# Designing a minibinder for a biotin carboxyl carrier protein

Our target is the biotin carboxyl carrier protein of acetyl-CoA carboxylase, from Actinomycetes.

Target sequence: MSDVRCPLPGIFHTRPGPGKEPFVLCGDRIEAGAAIGIVEVMKQFTEIRSDVSGTVVSINVADGGTVLPGAVLIVVEED

Starting binder: DYKNMSKKEKKKEAKRLIKIVAEGSEDEKELLEKIVELALKEDKEEGLEFFDFLIEISGGKYEKELREIREILQ

Predicted complex (target, then binder):
Amino acid sequence: MSDVRCPLPGIFHTRPGPGKEPFVLCGDRIEAGAAIGIVEVMKQFTEIRSDVSGTVVSINVADGGTVLPGAVLIVVEED
Amino acid sequence: DYKNMSKKEKKKEAKRLIKIVAEGSEDEKELLEKIVELALKEDKEEGLEFFDFLIEISGGKYEKELREIREILQ
């Protein structure tokens, strides 16, 4: 199990835009470098990417949730 | 001078300034309040570092308000 942690304070977005599908869902297979969400702070958006490959086990922050650095965004069962 | 204010008074004054910075965004307001709470109750240095980061990325917008919040928390 590996945690993908938030590197910035901000507002977590699970989707790239309104009406779009989420970056990831539980059960999804992802590769290292895959975008898993966006953190917005002061009208600036930073894409968060997984540093590991594997299967998404949980998504720990709801869309629109506020996060601080170190917060676990998703949990991945590493390959 | 904010040194003589209680934690409750500091939080109230910071919230006033947060309303200005957040511009009606409830999510931004919640974020800023969470950082203030961190600074007042858990880790002052970490909270100040987060406000330093916010000042940096603001590009000058709301810099006065953000610095005033930082001063309240010191």

Every structure and binding effect here is computed rather than measured.

## Helix 2 and the target's Ile11 and Met42

We begin with the binder's Asp27Tyr/Leu66Met double substitution, which greatly reduces predicted affinity. In the template, our best design so far, Asp27 on helix 2 rests against target Ile11, and Leu66 on helix 4 grazes target Met42. The mutant cannot be placed reliably on the target, so its contacts offer no explanation.

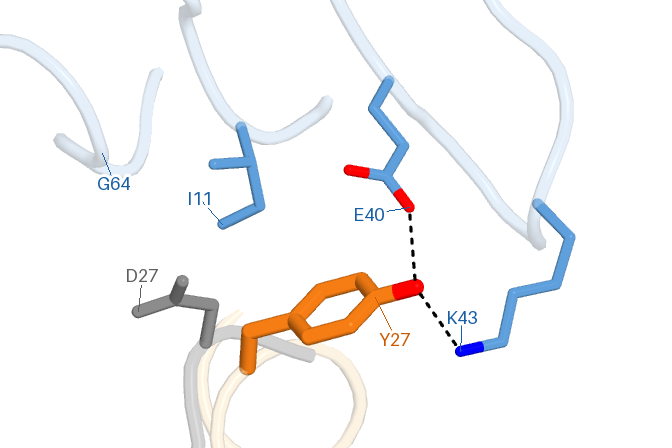
Asp27Tyr beside target Ile11, Glu40, Lys43 and Gly64, with the old side chain gray, the new one orange and the target's residues blue. Here and below, any dashes link polar atoms that lie close in one sampled model; only those that persist from model to model count as bonds in the text.

Next we evaluate Glu28Gln/Leu54Met, which hurts predicted binding. The template's Glu28, on helix 2, lies against target Met42 and hydrogen-bonds to its backbone, while Leu54 on helix 3 brushes target Val41 and Met42. Both substitutions look conservative, yet the binding geometry becomes uncertain.

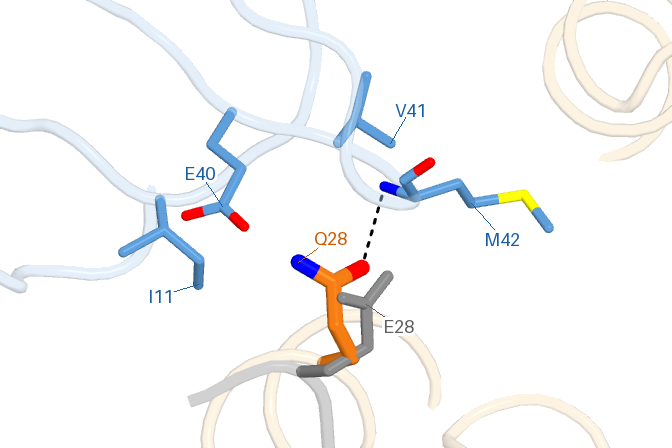
Glu28Gln with target Ile11, Glu40, Val41 and Met42.

Now it is the Asp27Arg/Phe50Arg mutant we assess, and its modelled binding is far weaker than the template's. Arginines replace both the aspartate at target Ile11 and a helix 3 ring that covers target Leu68 and Pro69. No dependable pose emerges, but a long, charged side chain may suit that nonpolar pair poorly.

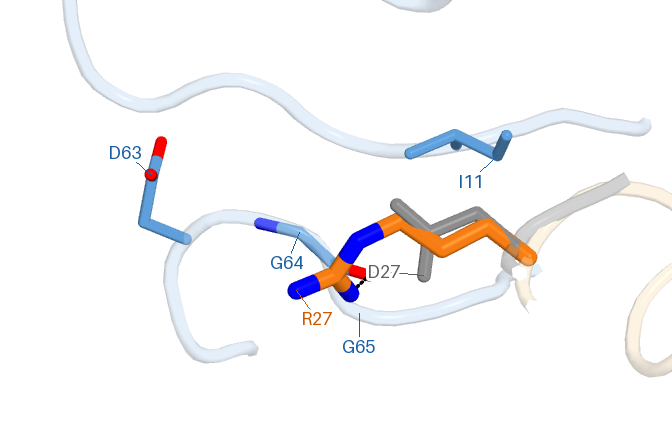
Asp27Arg near target Ile11, Asp63, Gly64 and Gly65.

For Asp27Ile/Glu28Val, the model expects binding to fall sharply. Two acids facing target Ile11 and Met42 become branched hydrocarbons, and the complex is left unresolved. Valine has no side-chain group to bond with the target's backbone, and both newcomers are beta-branched, which may strain the helix.

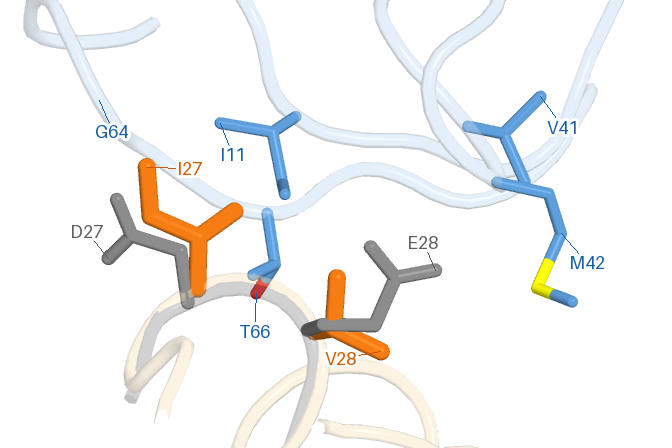
Asp27Ile/Glu28Val laid onto the template's pose, with target Ile11, Val41, Met42, Gly64 and Thr66.

The Val21Phe/Asp27Trp substitutions greatly reduce computed affinity. Val21 on helix 1 originally touches target Met42, and Asp27 meets target Ile11. Two large rings might crowd this surface, although without a trustworthy pose that remains a guess.

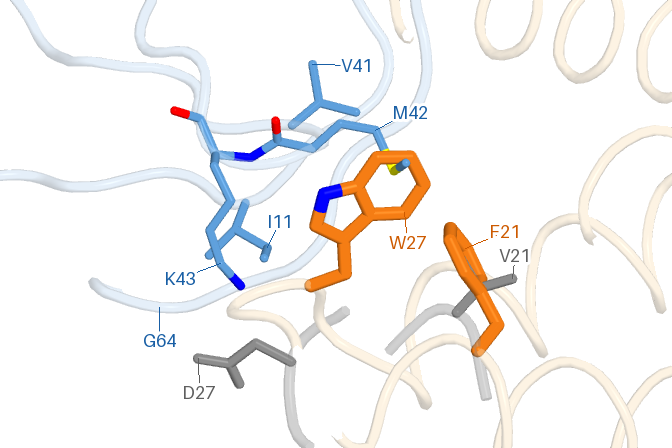
Val21Phe/Asp27Trp superimposed on the template's pose, near target Ile11, Val41, Met42 and Lys43.

## Around the target's Pro9, Leu68 and Pro69

We evaluate Leu31His/Lys34Glu, which badly hurts predicted binding. On the template's helix 2, Leu31 covers target Pro9 and Gly10, while Lys34 hydrogen-bonds to the backbone and side chain of target Thr66 and leans on Leu68. The mutant's placement is uncertain. Histidine is more polar than leucine, and glutamate cannot donate lysine's hydrogen bonds, so either could be costly.

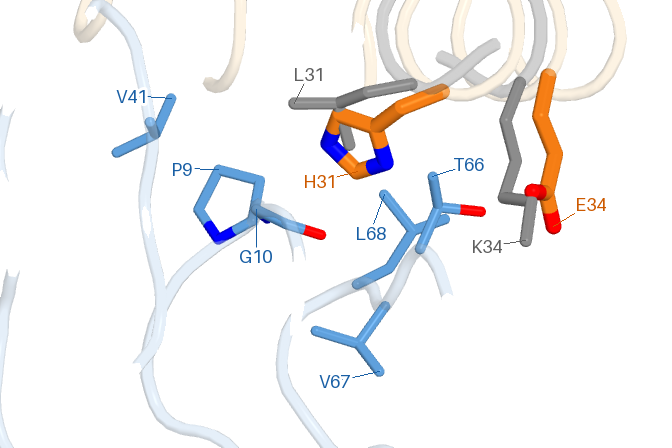
Leu31His/Lys34Glu on the template's pose, with target Pro9, Gly10, Thr66 and Leu68.

The mutant assessed next is Leu31Asp/Phe50Leu, whose predicted binding is far weaker than the template's. The side chain facing target Leu68 and Pro69 shrinks, and the one over target Pro9 and Gly10 becomes an acid. We have no reliable structure, but burying a charge where leucine sat would probably be expensive.

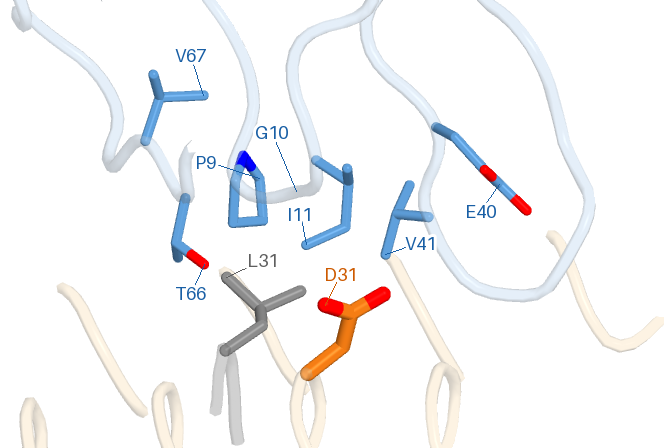
Leu31Asp among target Pro9, Gly10, Ile11, Val41 and Thr66.

For Ile20His/Phe50Lys, the model expects binding to drop steeply. Ile20 on helix 1 has no lasting contact with the target, whereas Phe50 sits on target Leu68 and Pro69. With no settled pose, we cannot separate the loss of that ring from a possible disturbance of the binder's own fold.

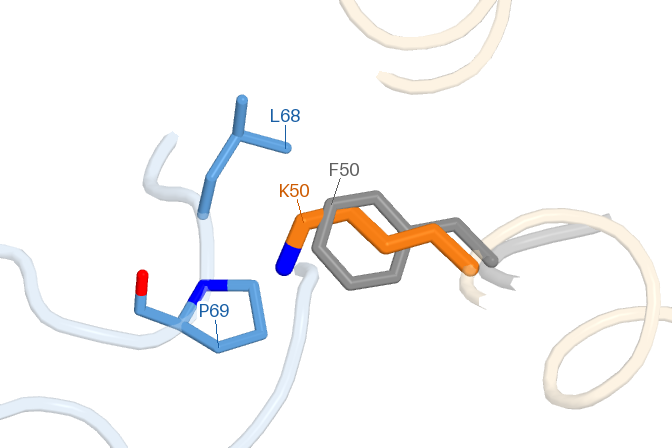
Phe50Lys overlaid on the template's pose, beside target Leu68 and Pro69.

The Leu31Arg/Phe53Lys substitutions severely reduce predicted affinity. In the template, Leu31 and helix 3's Phe53 converge on target Pro9, with the ring also reaching target Leu8. The mutant finds no convincing arrangement, plausibly because two charges now occupy a hydrophobic patch.

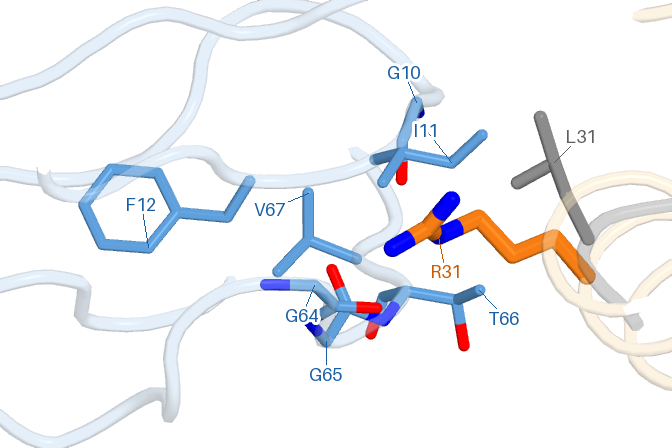
Leu31Arg placed on the template's pose, near target Gly10, Ile11, Phe12 and Thr66.

We then evaluate Leu38Ile/Phe50Lys, which greatly hurts modelled binding. Leu38 on helix 2 only skims target Leu68, while Phe50 contacts both it and Pro69. The new contacts are unknown. A second loss involving lysine at binder position 50 casts suspicion on it, though neither mutant tests it alone.

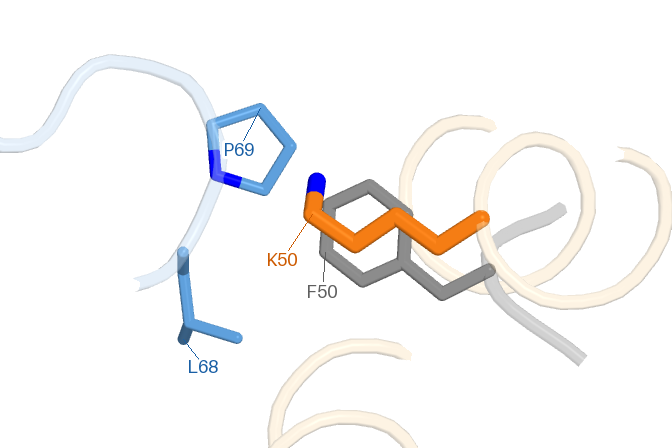
Phe50Lys facing target Leu68 and Pro69.

## The target strands carrying Thr66 and Val41

Here it is Asp27Tyr/Glu30Asn that we assess, and computed binding is much weaker than the template's. These helix 2 acids originally rest on target Ile11 and Thr66, respectively. Tyrosine may be too bulky, or asparagine too short, but the predicted complex is too uncertain to tell us.

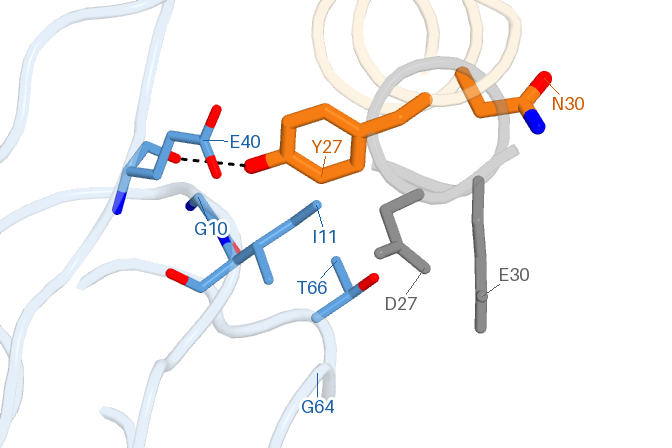
Asp27Tyr/Glu30Asn with target Gly10, Ile11, Glu40, Gly64 and Thr66.

For Lys34Ala/Ile57Phe, the model expects binding to fall. Alanine removes the amine that bonds to target Thr66. Ile57 on helix 3 fits against target Val41 and Met42 and makes a backbone hydrogen bond to Gln44. Phenylalanine could in principle keep that bond, but we have no firm pose in which to check its fit.

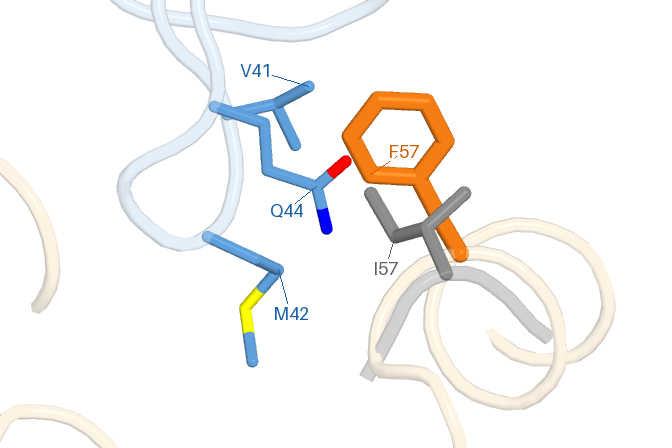
Ile57Phe beside target Val41, Met42 and Gln44.

The Asp27Lys/Phe50Gln substitutions greatly enhance predicted affinity, and this mutant becomes our template. Lys27 keeps the contact with target Ile11 and also reaches target Gly64, hydrogen-bonding to its backbone. Gln50 stays against target Pro69 but gives up Leu68, and the binder's Glu30 gains a hydrogen bond to target Thr66.

Lysine seems well suited here, since its hydrocarbon stem can lie along isoleucine while its amine finds a backbone carbonyl. We cannot divide the credit between the two substitutions, but we do learn that position 50 need not be aromatic.

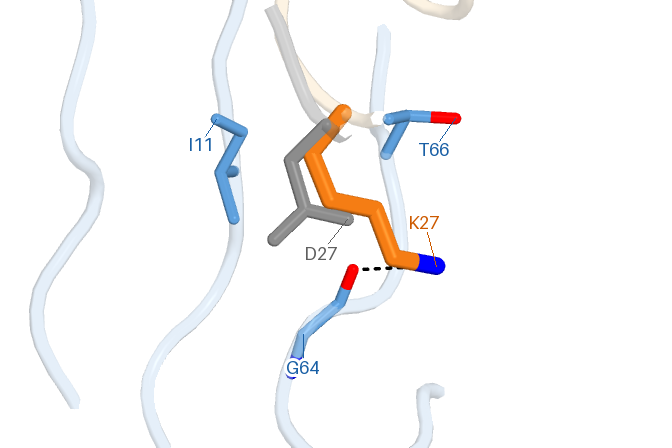
Asp27Lys with target Ile11, Gly64 and Thr66.

On this new template we evaluate Ser25Leu/Glu28Phe, which badly hurts predicted binding. Ser25 sits in a binder loop without a stable target contact, and Glu28 here only brushes target Ile11 and Met42. Such light contacts do not explain the loss, and the mutant gives us no credible pose to inspect.

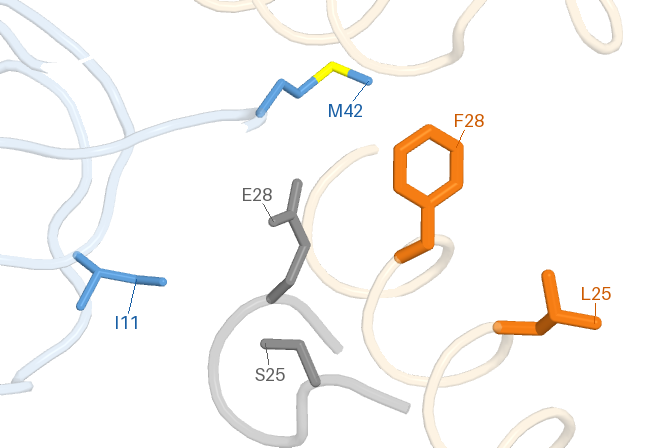
Ser25Leu/Glu28Phe laid onto the template's pose, near target Ile11 and Met42.

Our next subject is Glu30Asn/Gln50Asn, whose modelled binding is far weaker than the template's. Asn30 loses the hydrogen bond to target Thr66 and hardly reaches it, while Asn50 trades firm contact with target Pro69 for glancing ones with Pro9 and Pro69. The binder's Lys27 and Lys34 also lose their bonds to target Gly64 and Thr66, although Lys34 gains contact with Leu68. Shortening two side chains appears to loosen the whole polar network.

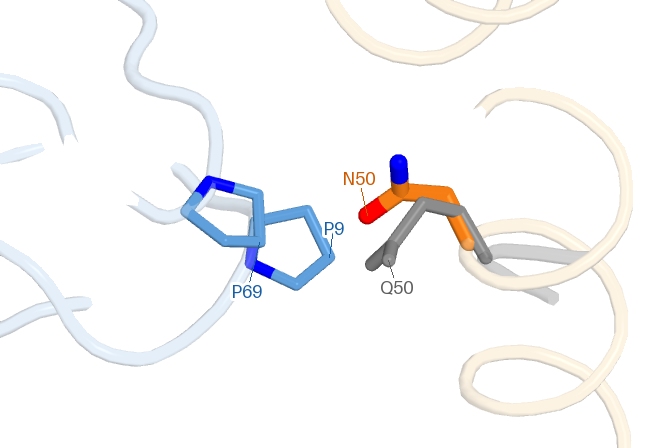
Gln50Asn alongside target Pro9 and Pro69.

## The target's Leu68–Pro69 loop and its neighbours

For Lys29Glu/Glu46Lys, the model expects binding to rise, and we carry both substitutions into the template. Position 29 on helix 2 makes no persistent target contact before or after. On helix 3, Glu46 merely grazes target Pro69, whereas Lys46 hydrogen-bonds to its backbone, and the binder's Leu38 now settles against target Leu68. Offering a donor to proline's carbonyl is a likely benefit, though an indirect contribution from Glu29 remains possible.

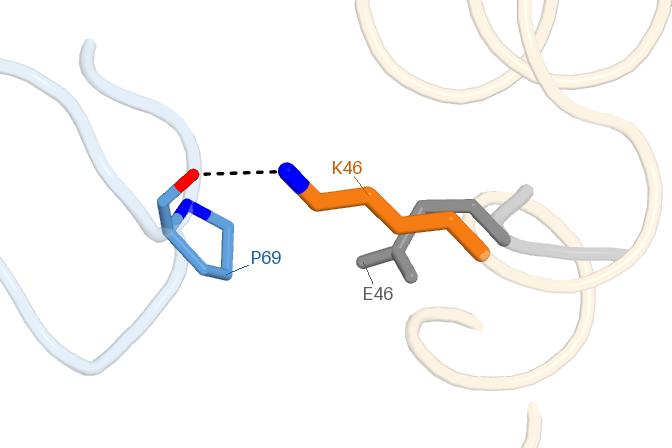
Glu46Lys next to target Pro69.

The Lys34Leu/Gln50Arg substitutions sharply reduce predicted affinity. Leu34 still touches target Leu68 but forfeits both hydrogen bonds to Thr66, and Arg50 scarcely meets target Leu68 and Pro69. The binder's Ile35 gains contact with Leu68, but its Glu30 loses the Thr66 bond, and its Leu38 and Ser58 leave target Leu68 and Met42. Hydrophobic contact apparently cannot make up for the lost polar anchors.

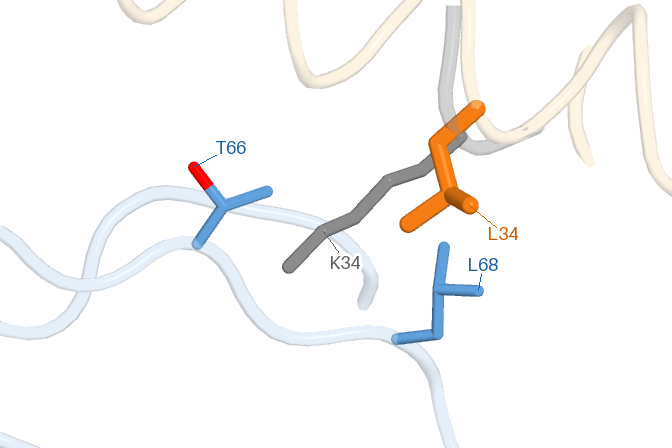
Lys34Leu with target Thr66 and Leu68.

We evaluate Leu31Val/Lys46His, which neither helps nor hurts predicted binding, so the template stays. Val31 retains leucine's contacts with target Pro9, Gly10 and Thr66, suggesting that a smaller hydrophobic residue can serve. His46 loses the bond to target Pro69, so that bond seems dispensable in this setting. Elsewhere, the binder's Ile35 gains target Pro9 and its Ile57 loses target Val41, and these changes may offset one another.

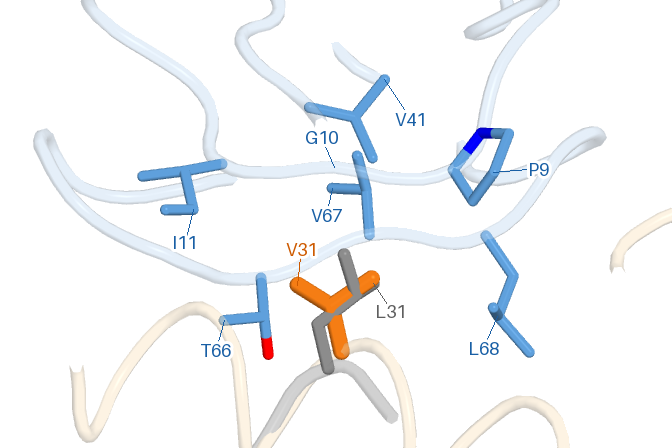
Leu31Val among target Pro9, Gly10, Ile11, Val41 and Thr66.

Now it is Ile35Phe/Leu66Val under assessment, and its predicted binding is far weaker than the template's. On helix 2, Phe35 presses against target Pro9 and Leu68, which isoleucine only brushed, while Val66 loses leucine's contact with target Met42. The binder's Lys34 loses its bond to the backbone of target Thr66, and its Leu38 and Ser58 part from target Leu68 and Met42. The ring may displace its neighbours, or the shorter valine may leave a gap.

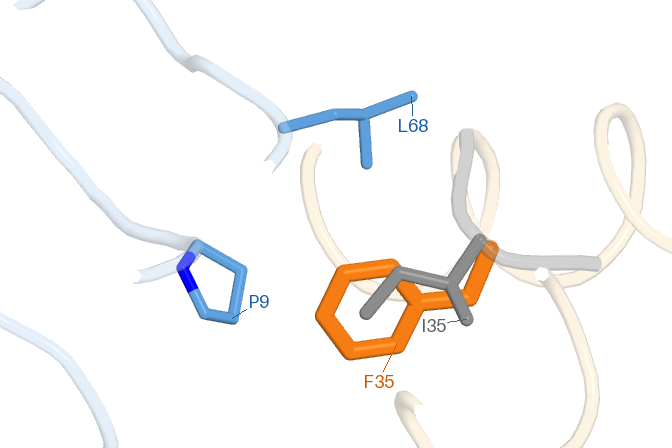
Ile35Phe beside target Pro9 and Leu68.

## The interface as a whole

The best design overall carries Asp27Lys/Lys29Glu/Glu46Lys/Phe50Gln. Its interface is modelled with confidence, and its predicted binding is far better than the starting binder's.

Final binder: DYKNMSKKEKKKEAKRLIKIVAEGSEKEEELLEKIVELALKEDKEKGLEQFDFLIEISGGKYEKELREIREILQ

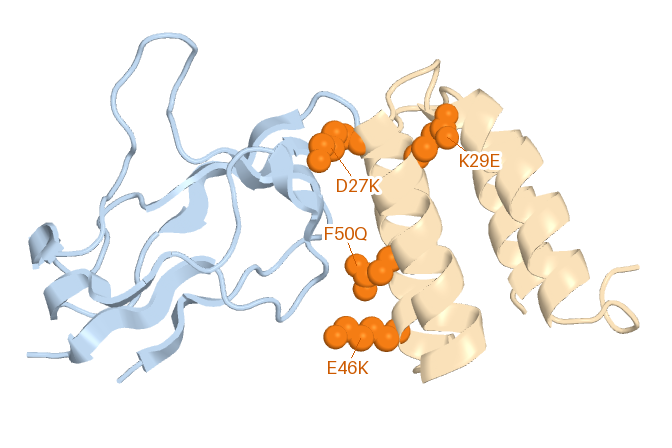
The final complex, with the target pale blue, the binder pale orange and the side chains that differ from the start as orange spheres.

So what does this target want? The predictions favor long polar side chains that reach its exposed hydrogen-bonding groups. The binder's Lys27 bonds to the backbone of target Gly64, its Glu30 and Lys34 hold target Thr66, and its Glu28 bonds to the backbone of target Met42. At target Pro69, they favor glutamine at binder position 50 and lysine at 46, although histidine at 46 is tolerated alongside Val31.

They also favor hydrophobic cover for the nonpolar patches. That means binder Leu31 or Val31 over target Pro9 and Gly10, Phe53 on target Leu8 and Pro9, and Leu38 on target Leu68. The binder's Leu54, Ile57 and Leu66, joined by Ser58, surround target Met42.

The predictions discourage charges at binder positions 31 and 53, aromatic rings at 27, shorter side chains at 30, lysine or arginine at 50, and replacing Glu28 or Lys34. Every mutant changes two residues, so each of these preferences is an inference. Together, they favor adding hydrogen bonds to the target's backbone while preserving the network around its Thr66 and the packing around its Pro9 and Met42.